# Designing an antibody against a type VI secretion amidase

The target is type VI secretion amidase effector 2, a bacterial protein. The site spans strands and neighboring loops, mixing charged and aromatic side chains.

Target sequence: MPYVYANAKALQDTEKVGNHHQCVELIQHYIRVGQASTWQQGAAVFGNKNIEVGTVIATFVNGRYPNHNSGNHAAFFLGQDTGGIWVMDQWKDDIAKPRVSKRYIRKLHNGSVRSDGTYIRMSNNAEAYFIVE

Starting antibody Fv: VH: EVQLVQSGAEVKKPGSSVKVSCKASGGNFGDSDISWVRQAPGQGLEWMGGIYPAEDDTNYAQKFQGRVTITADESTSTAYMELSSLRSEDTAVYYCARKDDDSPTDLLRSWGQGTLVTVSS VL: NFMLTQPHSVSESPGKTVTISCTRSSGSLEKNEVYWYQQRPGSAPTTVIYRKGSRHSGVPDRFSGSIDSSSNSASLTISGLKTEDEADYYCQSFDDSLEVVVFGGGTKLTVL

All structures and binding changes here are computed rather than measured. H: and L: mark the antibody's heavy and light chains, each numbered sequentially, while unprefixed residues belong to the target. The parent is the best design so far and stays until a variant replaces it.

## The rim and central loops

Variant 1: What follows from H:E55D, H:R109W, L:R51K and L:K52R? H:Glu55 touches Ile120, H:Arg109 pairs with Asp93 and touches Ile95, and the light-chain positions make little contact.

Prediction: The mutations are expected to hurt. No reliable pose emerges, so contacts cannot explain why.

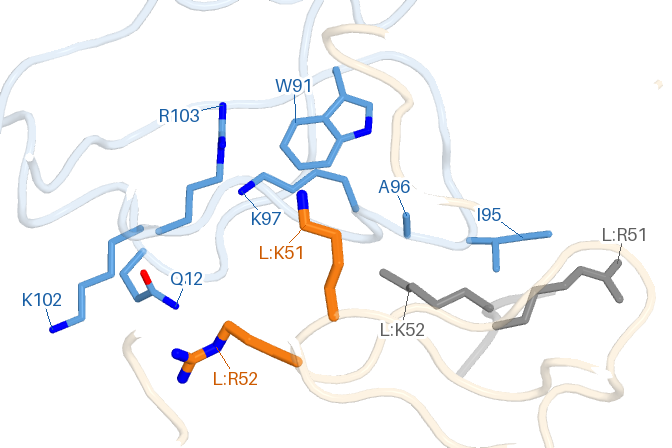
L:R51K and L:K52R are overlaid on the parent's pose near Ile95 and Lys97, with old side chains gray, new ones orange and target residues blue. Here and below, any dashes link polar atoms that lie close in one sampled model; only those that persist from model to model count as bonds in the text.

Variant 2: How do H:D31Y, H:S103N, L:N32G and L:F94H fare? H:Asp31 pairs with Arg114, H:Ser103 grazes Asn124, and L:Asn32 and L:Phe94 contact Arg106.

Prediction: They are predicted to destabilize the complex. H:Asn103 gains hydrogen bonds to Trp91 and Asp93, perhaps too little to offset lost polar contacts with Arg114 and Arg106.

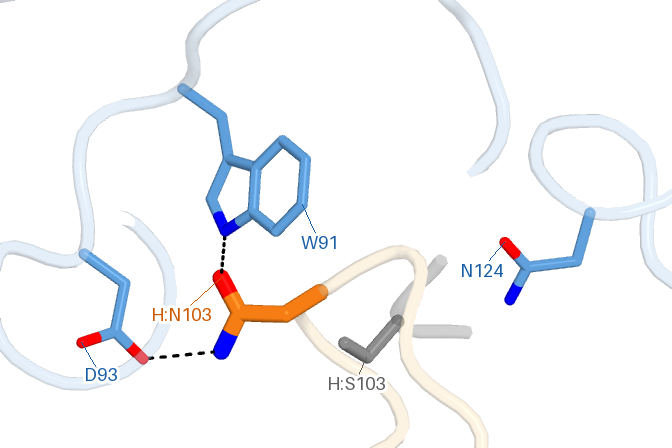
H:S103N appears beside Trp91, Asp93 and Asn124.

## Around Trp91

Variant 3: What do H:P104M, L:K31R, L:G53K and L:S97A do? H:Pro104 rests against Trp91 and Arg103, while L:Lys31 contacts Asp81, Trp86 and Tyr104. The others make little contact.

Prediction: This set is expected to help and becomes the parent. H:Met104 reaches His73 and Ser123 as well as Trp91, and L:Arg31 adds a hydrogen bond to Tyr104. Flexible methionine may fill this surface better, though no mutation is tested alone.

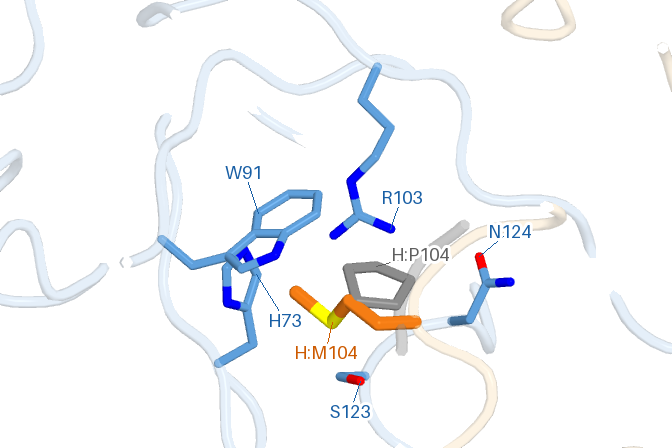
H:P104M is shown with His73, Trp91 and Ser123.

Variant 4: What about H:E55D, H:M104P, L:L29I and L:A97S? H:Glu55 contacts Arg114 and Ile120, H:Met104 lies against His73, Trp91 and Ser123, and the others hardly reach the target.

Prediction: A less stable complex is predicted. Proline gives up His73 and Ser123, suggesting that methionine's reach matters.

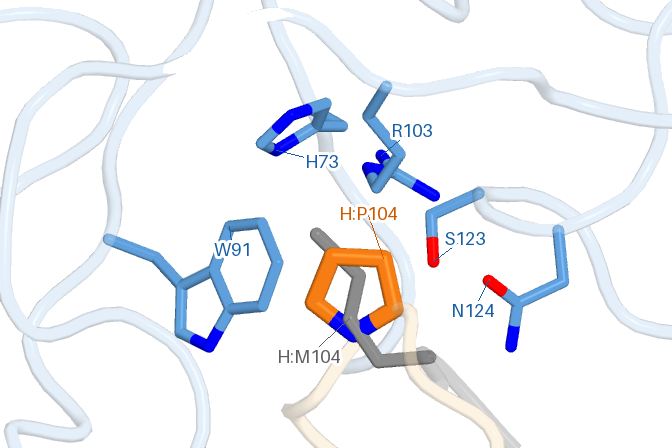
H:M104P appears with His73, Trp91 and Arg103.

Variant 5: Do H:M104Y, H:T105V and L:D96W help or hurt? H:Met104 and H:Thr105 touch Trp91, and L:Asp96 forms a salt bridge with Arg106.

Prediction: They are expected to hurt badly. All the new side chains still pack against the target. Added bulk or lost polarity could be responsible, but the contacts do not settle it.

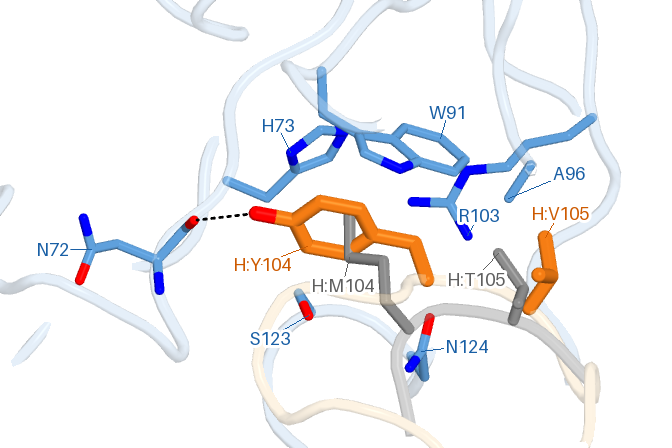
H:M104Y and H:T105V are drawn with Asn72, His73 and Trp91.

Variant 6: What happens with H:D56G, H:D100N, H:D102G and H:M104D? H:Asp56 has no lasting partner, H:Asp100 lies near Asp93, H:Asp102 contacts Gly71 and Ser123, and H:Met104 covers His73 and Trp91.

Prediction: Strong destabilization is predicted. Although H:Asn100 and H:Asp104 form new hydrogen bonds, packing against His73 and Trp91 disappears, as do the bonds from H:Asp102. A carboxylate probably suits this aromatic patch poorly.

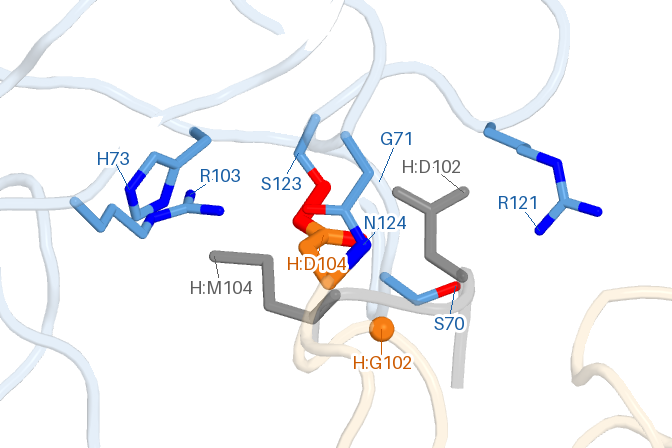
H:M104D and H:D102G appear with Gly71, Ser123 and Asn124.

## The Arg121 loop and the periphery

Variant 7: How do H:D33Y, H:Y52D, L:R31K and H:L107F affect the complex? H:Asp33 pairs with Arg121, H:Tyr52 contacts Arg114 and Arg121, L:Arg31 meets Asp81 and Tyr104, and H:Leu107 touches Ala96.

Prediction: They are predicted to destabilize it greatly. The antibody shifts, and H:Tyr33 and H:Asp52 find no steady partners. Losing the hold on Arg121 is a plausible cause.

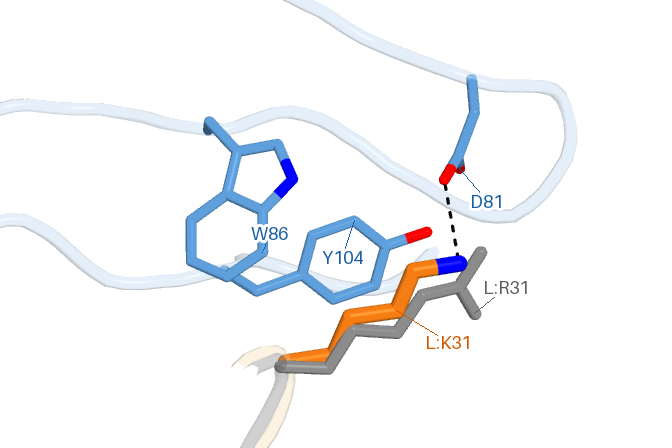
L:R31K is shown with Asp81, Trp86 and Tyr104.

Variant 8: What comes of H:A54G, L:R55A and L:L98N? H:Ala54 grazes Arg114, and the others have no persistent contact.

Prediction: These mutations are predicted to stabilize the complex and are carried forward. None of the new residues steadily touches the target. Elsewhere, H:Ser103 gains contact with Arg121 and L:Asp96 loses its salt bridge, leaving no clear explanation.

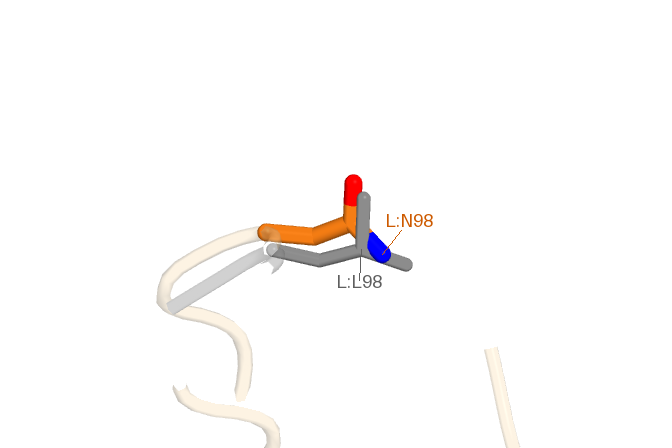
L:L98N is shown with no target residue near enough to draw.

Variant 9: What do H:D33G, H:D106S, L:E30M and L:K52R change? H:Asp33 pairs with Arg121 and H:Asp106 with Arg106. L:Glu30 skims Trp86 and Lys102, while L:Lys52 lacks a partner.

Prediction: The combination is expected to hurt considerably. L:Met30 reaches Gln12 and Lys102, and L:Arg52 pairs with Glu15, but these gains apparently cannot replace the aspartates' salt bridges.

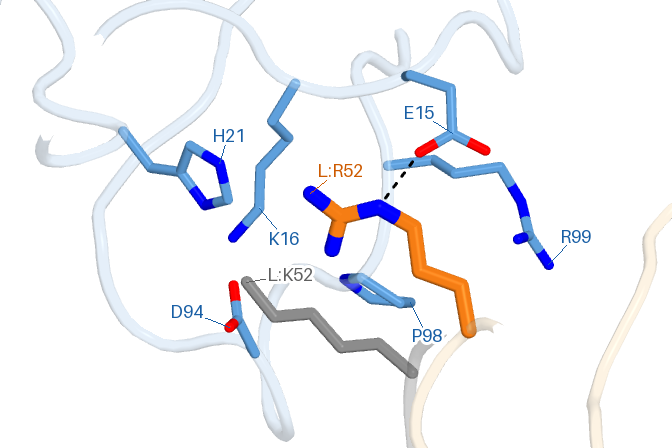
L:K52R appears with Glu15, Lys16 and Arg99.

## The heavy-chain CDR3 and its neighbors

Variant 10: How do H:D102G, H:M104P, L:R31K and L:A97S fare? H:Asp102 hydrogen-bonds to Met122 and Ser123, H:Met104 covers His73 and Trp91, L:Arg31 pairs with Asp81, and L:Ala97 grazes His109.

Prediction: The modelled complex is far less stable. L:Lys31 preserves the salt bridge, so the likelier costs are lost His73 packing and the missing H:Asp102 side chain.

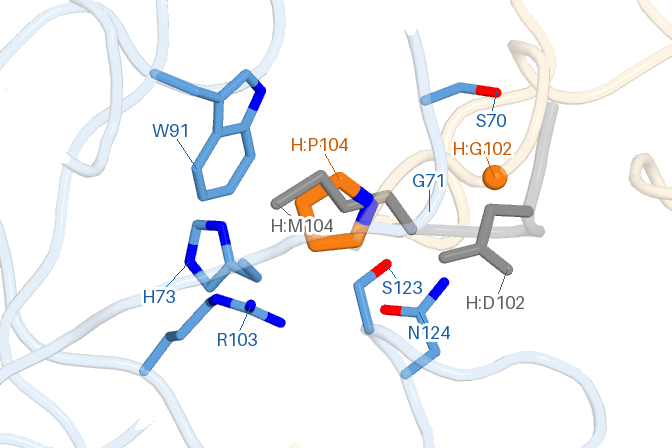
H:M104P and H:D102G are drawn with His73, Trp91 and Ser123.

Variant 11: What about H:D102L, H:D106K, L:F94P and L:D96S? H:Asp102 bonds to Met122 and Ser123, H:Asp106 and L:Phe94 engage Arg106, and L:Asp96 brushes it.

Prediction: This set is expected to hurt severely. The pose is uncertain, so repulsion between H:Lys106 and Arg106 is only a possibility.

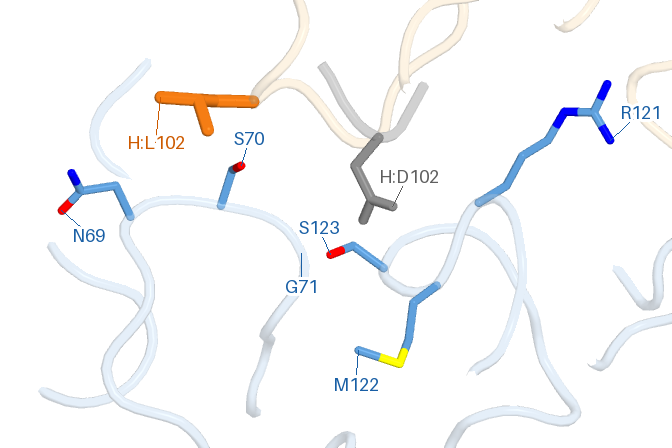
H:D102L is overlaid on the parent's pose near Gly71, Met122 and Ser123.

## The charged patches

Variant 12: What results from H:Y52W, L:R31G and L:A97L? H:Tyr52 contacts Arg114, Ile120 and Arg121, L:Arg31 meets Asp81 and Tyr104, and L:Ala97 skims His109.

Prediction: Marked destabilization is predicted, with no dependable pose. Glycine cannot form the Asp81 salt bridge, which may contribute.

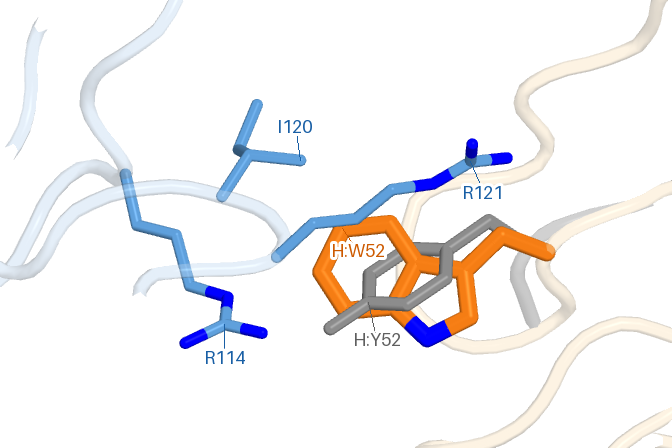
H:Y52W is shown with Arg114, Ile120 and Arg121.

Variant 13: Do H:D33I, H:S103T, L:L29I and L:K52A help or hurt? H:Asp33 pairs with Arg121, H:Ser103 contacts Arg121 and Asn124, and neither light-chain residue has a steady partner.

Prediction: They are expected to hurt substantially. Arg121 loses its salt bridges to H:Asp33 and H:Asp57. As in variants 7 and 9, removing H:Asp33 may leave that positive charge poorly balanced.

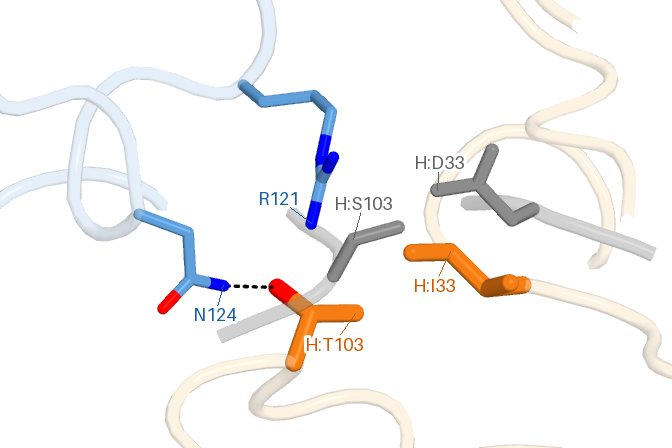
H:S103T and H:D33I appear beside Arg121 and Asn124.

Variant 14: What follows from H:Y52W, H:D57Y, H:S103W and L:D96Y? The original heavy-chain residues all contact Arg121, while L:Asp96 brushes Tyr104, Arg106 and His109.

Prediction: The mutations are predicted to destabilize the complex sharply. The antibody moves, bringing H:Trp52 to Arg106, H:Tyr57 to His109 and H:Trp103 to Trp91. The larger rings may not fit around Arg121.

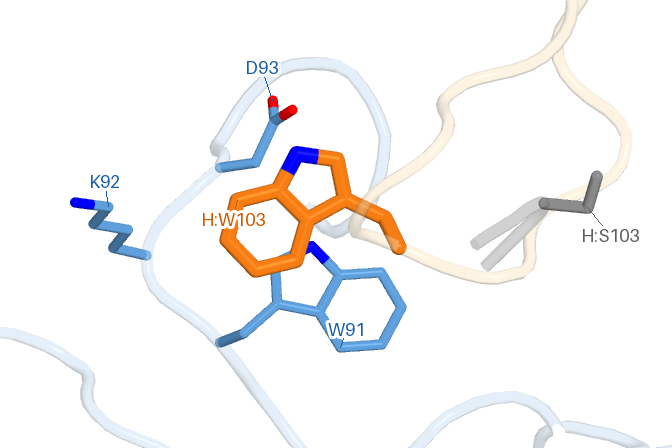
H:S103W is shown near Trp91, Lys92 and Asp93, with the parent overlaid on the variant's pose.

Variant 15: What do H:E55D, H:K99D, H:D100E and L:V101M do? H:Glu55 contacts Arg114 and Ile120. H:Lys99 and H:Asp100 sit near like charges, Arg106 and Asp93 respectively, and L:Val101 has no lasting contact.

Prediction: They are expected to help, making this the new parent. H:Asp55 keeps the Arg114 salt bridge and adds a hydrogen bond to the Arg121 backbone, while those like-charge encounters disappear. Together these changes may outweigh contacts lost by H:Asp31 and H:Tyr52.

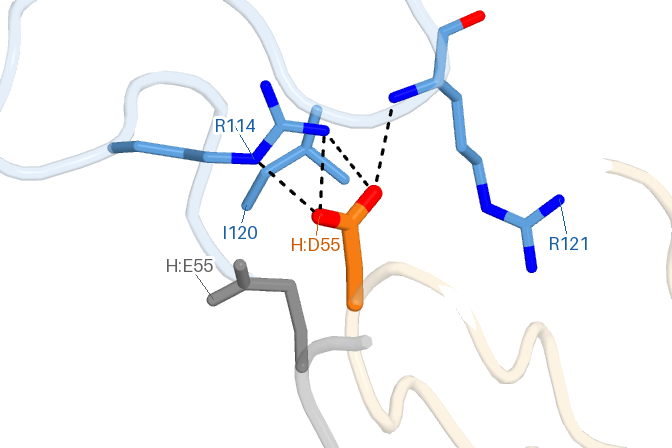
H:E55D appears with Arg114, Ile120 and Arg121.

Variant 16: How do H:D102G, H:M104P, L:R31K and L:A55R fare? H:Asp102 now contacts Ser70 and Gly71, H:Met104 covers His73, Trp91 and Arg103, L:Arg31 meets Asp81, Trp86 and Tyr104, and L:Ala55 lacks a partner.

Prediction: A large loss of stability is expected. L:Lys31 keeps the same partners, so lost contact with Ser70, Gly71 and His73 seems the likelier cause.

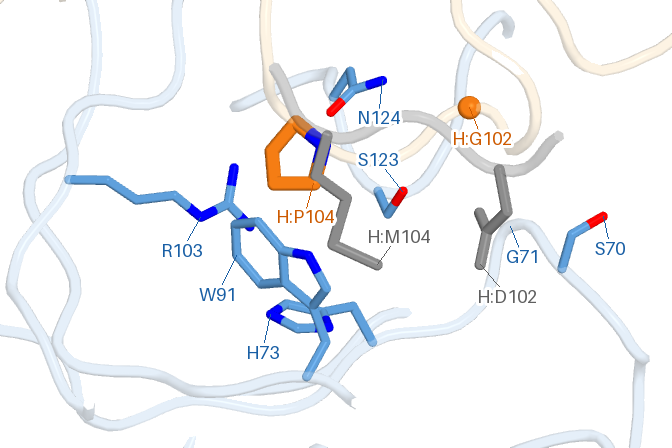
H:M104P and H:D102G are drawn with Ser70, Gly71 and His73.

## The whole interface

Variant 15 is the best design, combining its mutations with those of variants 3 and 8. Its complex is confidently modelled and predicted to be far more stable than the starting one.

Final sequence: VH: EVQLVQSGAEVKKPGSSVKVSCKASGGNFGDSDISWVRQAPGQGLEWMGGIYPGDDDTNYAQKFQGRVTITADESTSTAYMELSSLRSEDTAVYYCARDEDDSMTDLLRSWGQGTLVTVSS VL: NFMLTQPHSVSESPGKTVTISCTRSSGSLERNEVYWYQQRPGSAPTTVIYRKKSAHSGVPDRFSGSIDSSSNSASLTISGLKTEDEADYYCQSFDDANEVMVFGGGTKLTVL

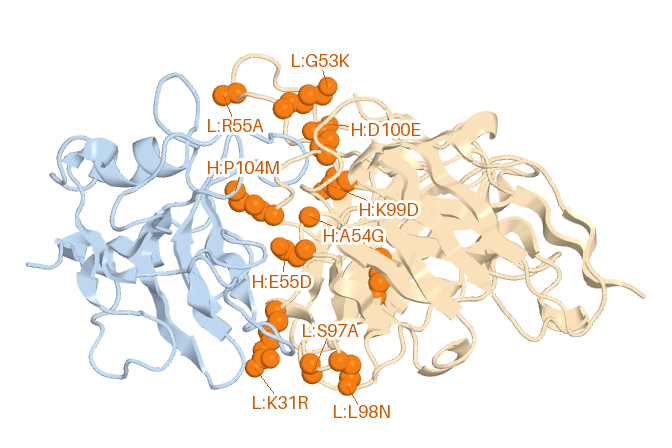
The final complex shows the target in pale blue, the antibody in pale orange and side chains changed from the start as orange spheres.

The predictions favor acidic side chains facing Arg121 and Arg114, supplied by H:Asp33, H:Asp55 and H:Asp57, with H:Tyr52 packed alongside. They also favor flexible, nonpolar H:Met104 against His73 and Trp91, with H:Asp102 hydrogen-bonding nearby. On the light chain, positive L:Arg31 complements Asp81, while aromatic L:Phe94 and acidic L:Asp96 and L:Glu99 surround Arg106.

They disfavor removing H:Asp33 or H:Asp102, crowding Arg121 with larger rings, and replacing H:Met104 with proline, aspartate or tyrosine. Because the mutations come in groups, each of these preferences remains an inference.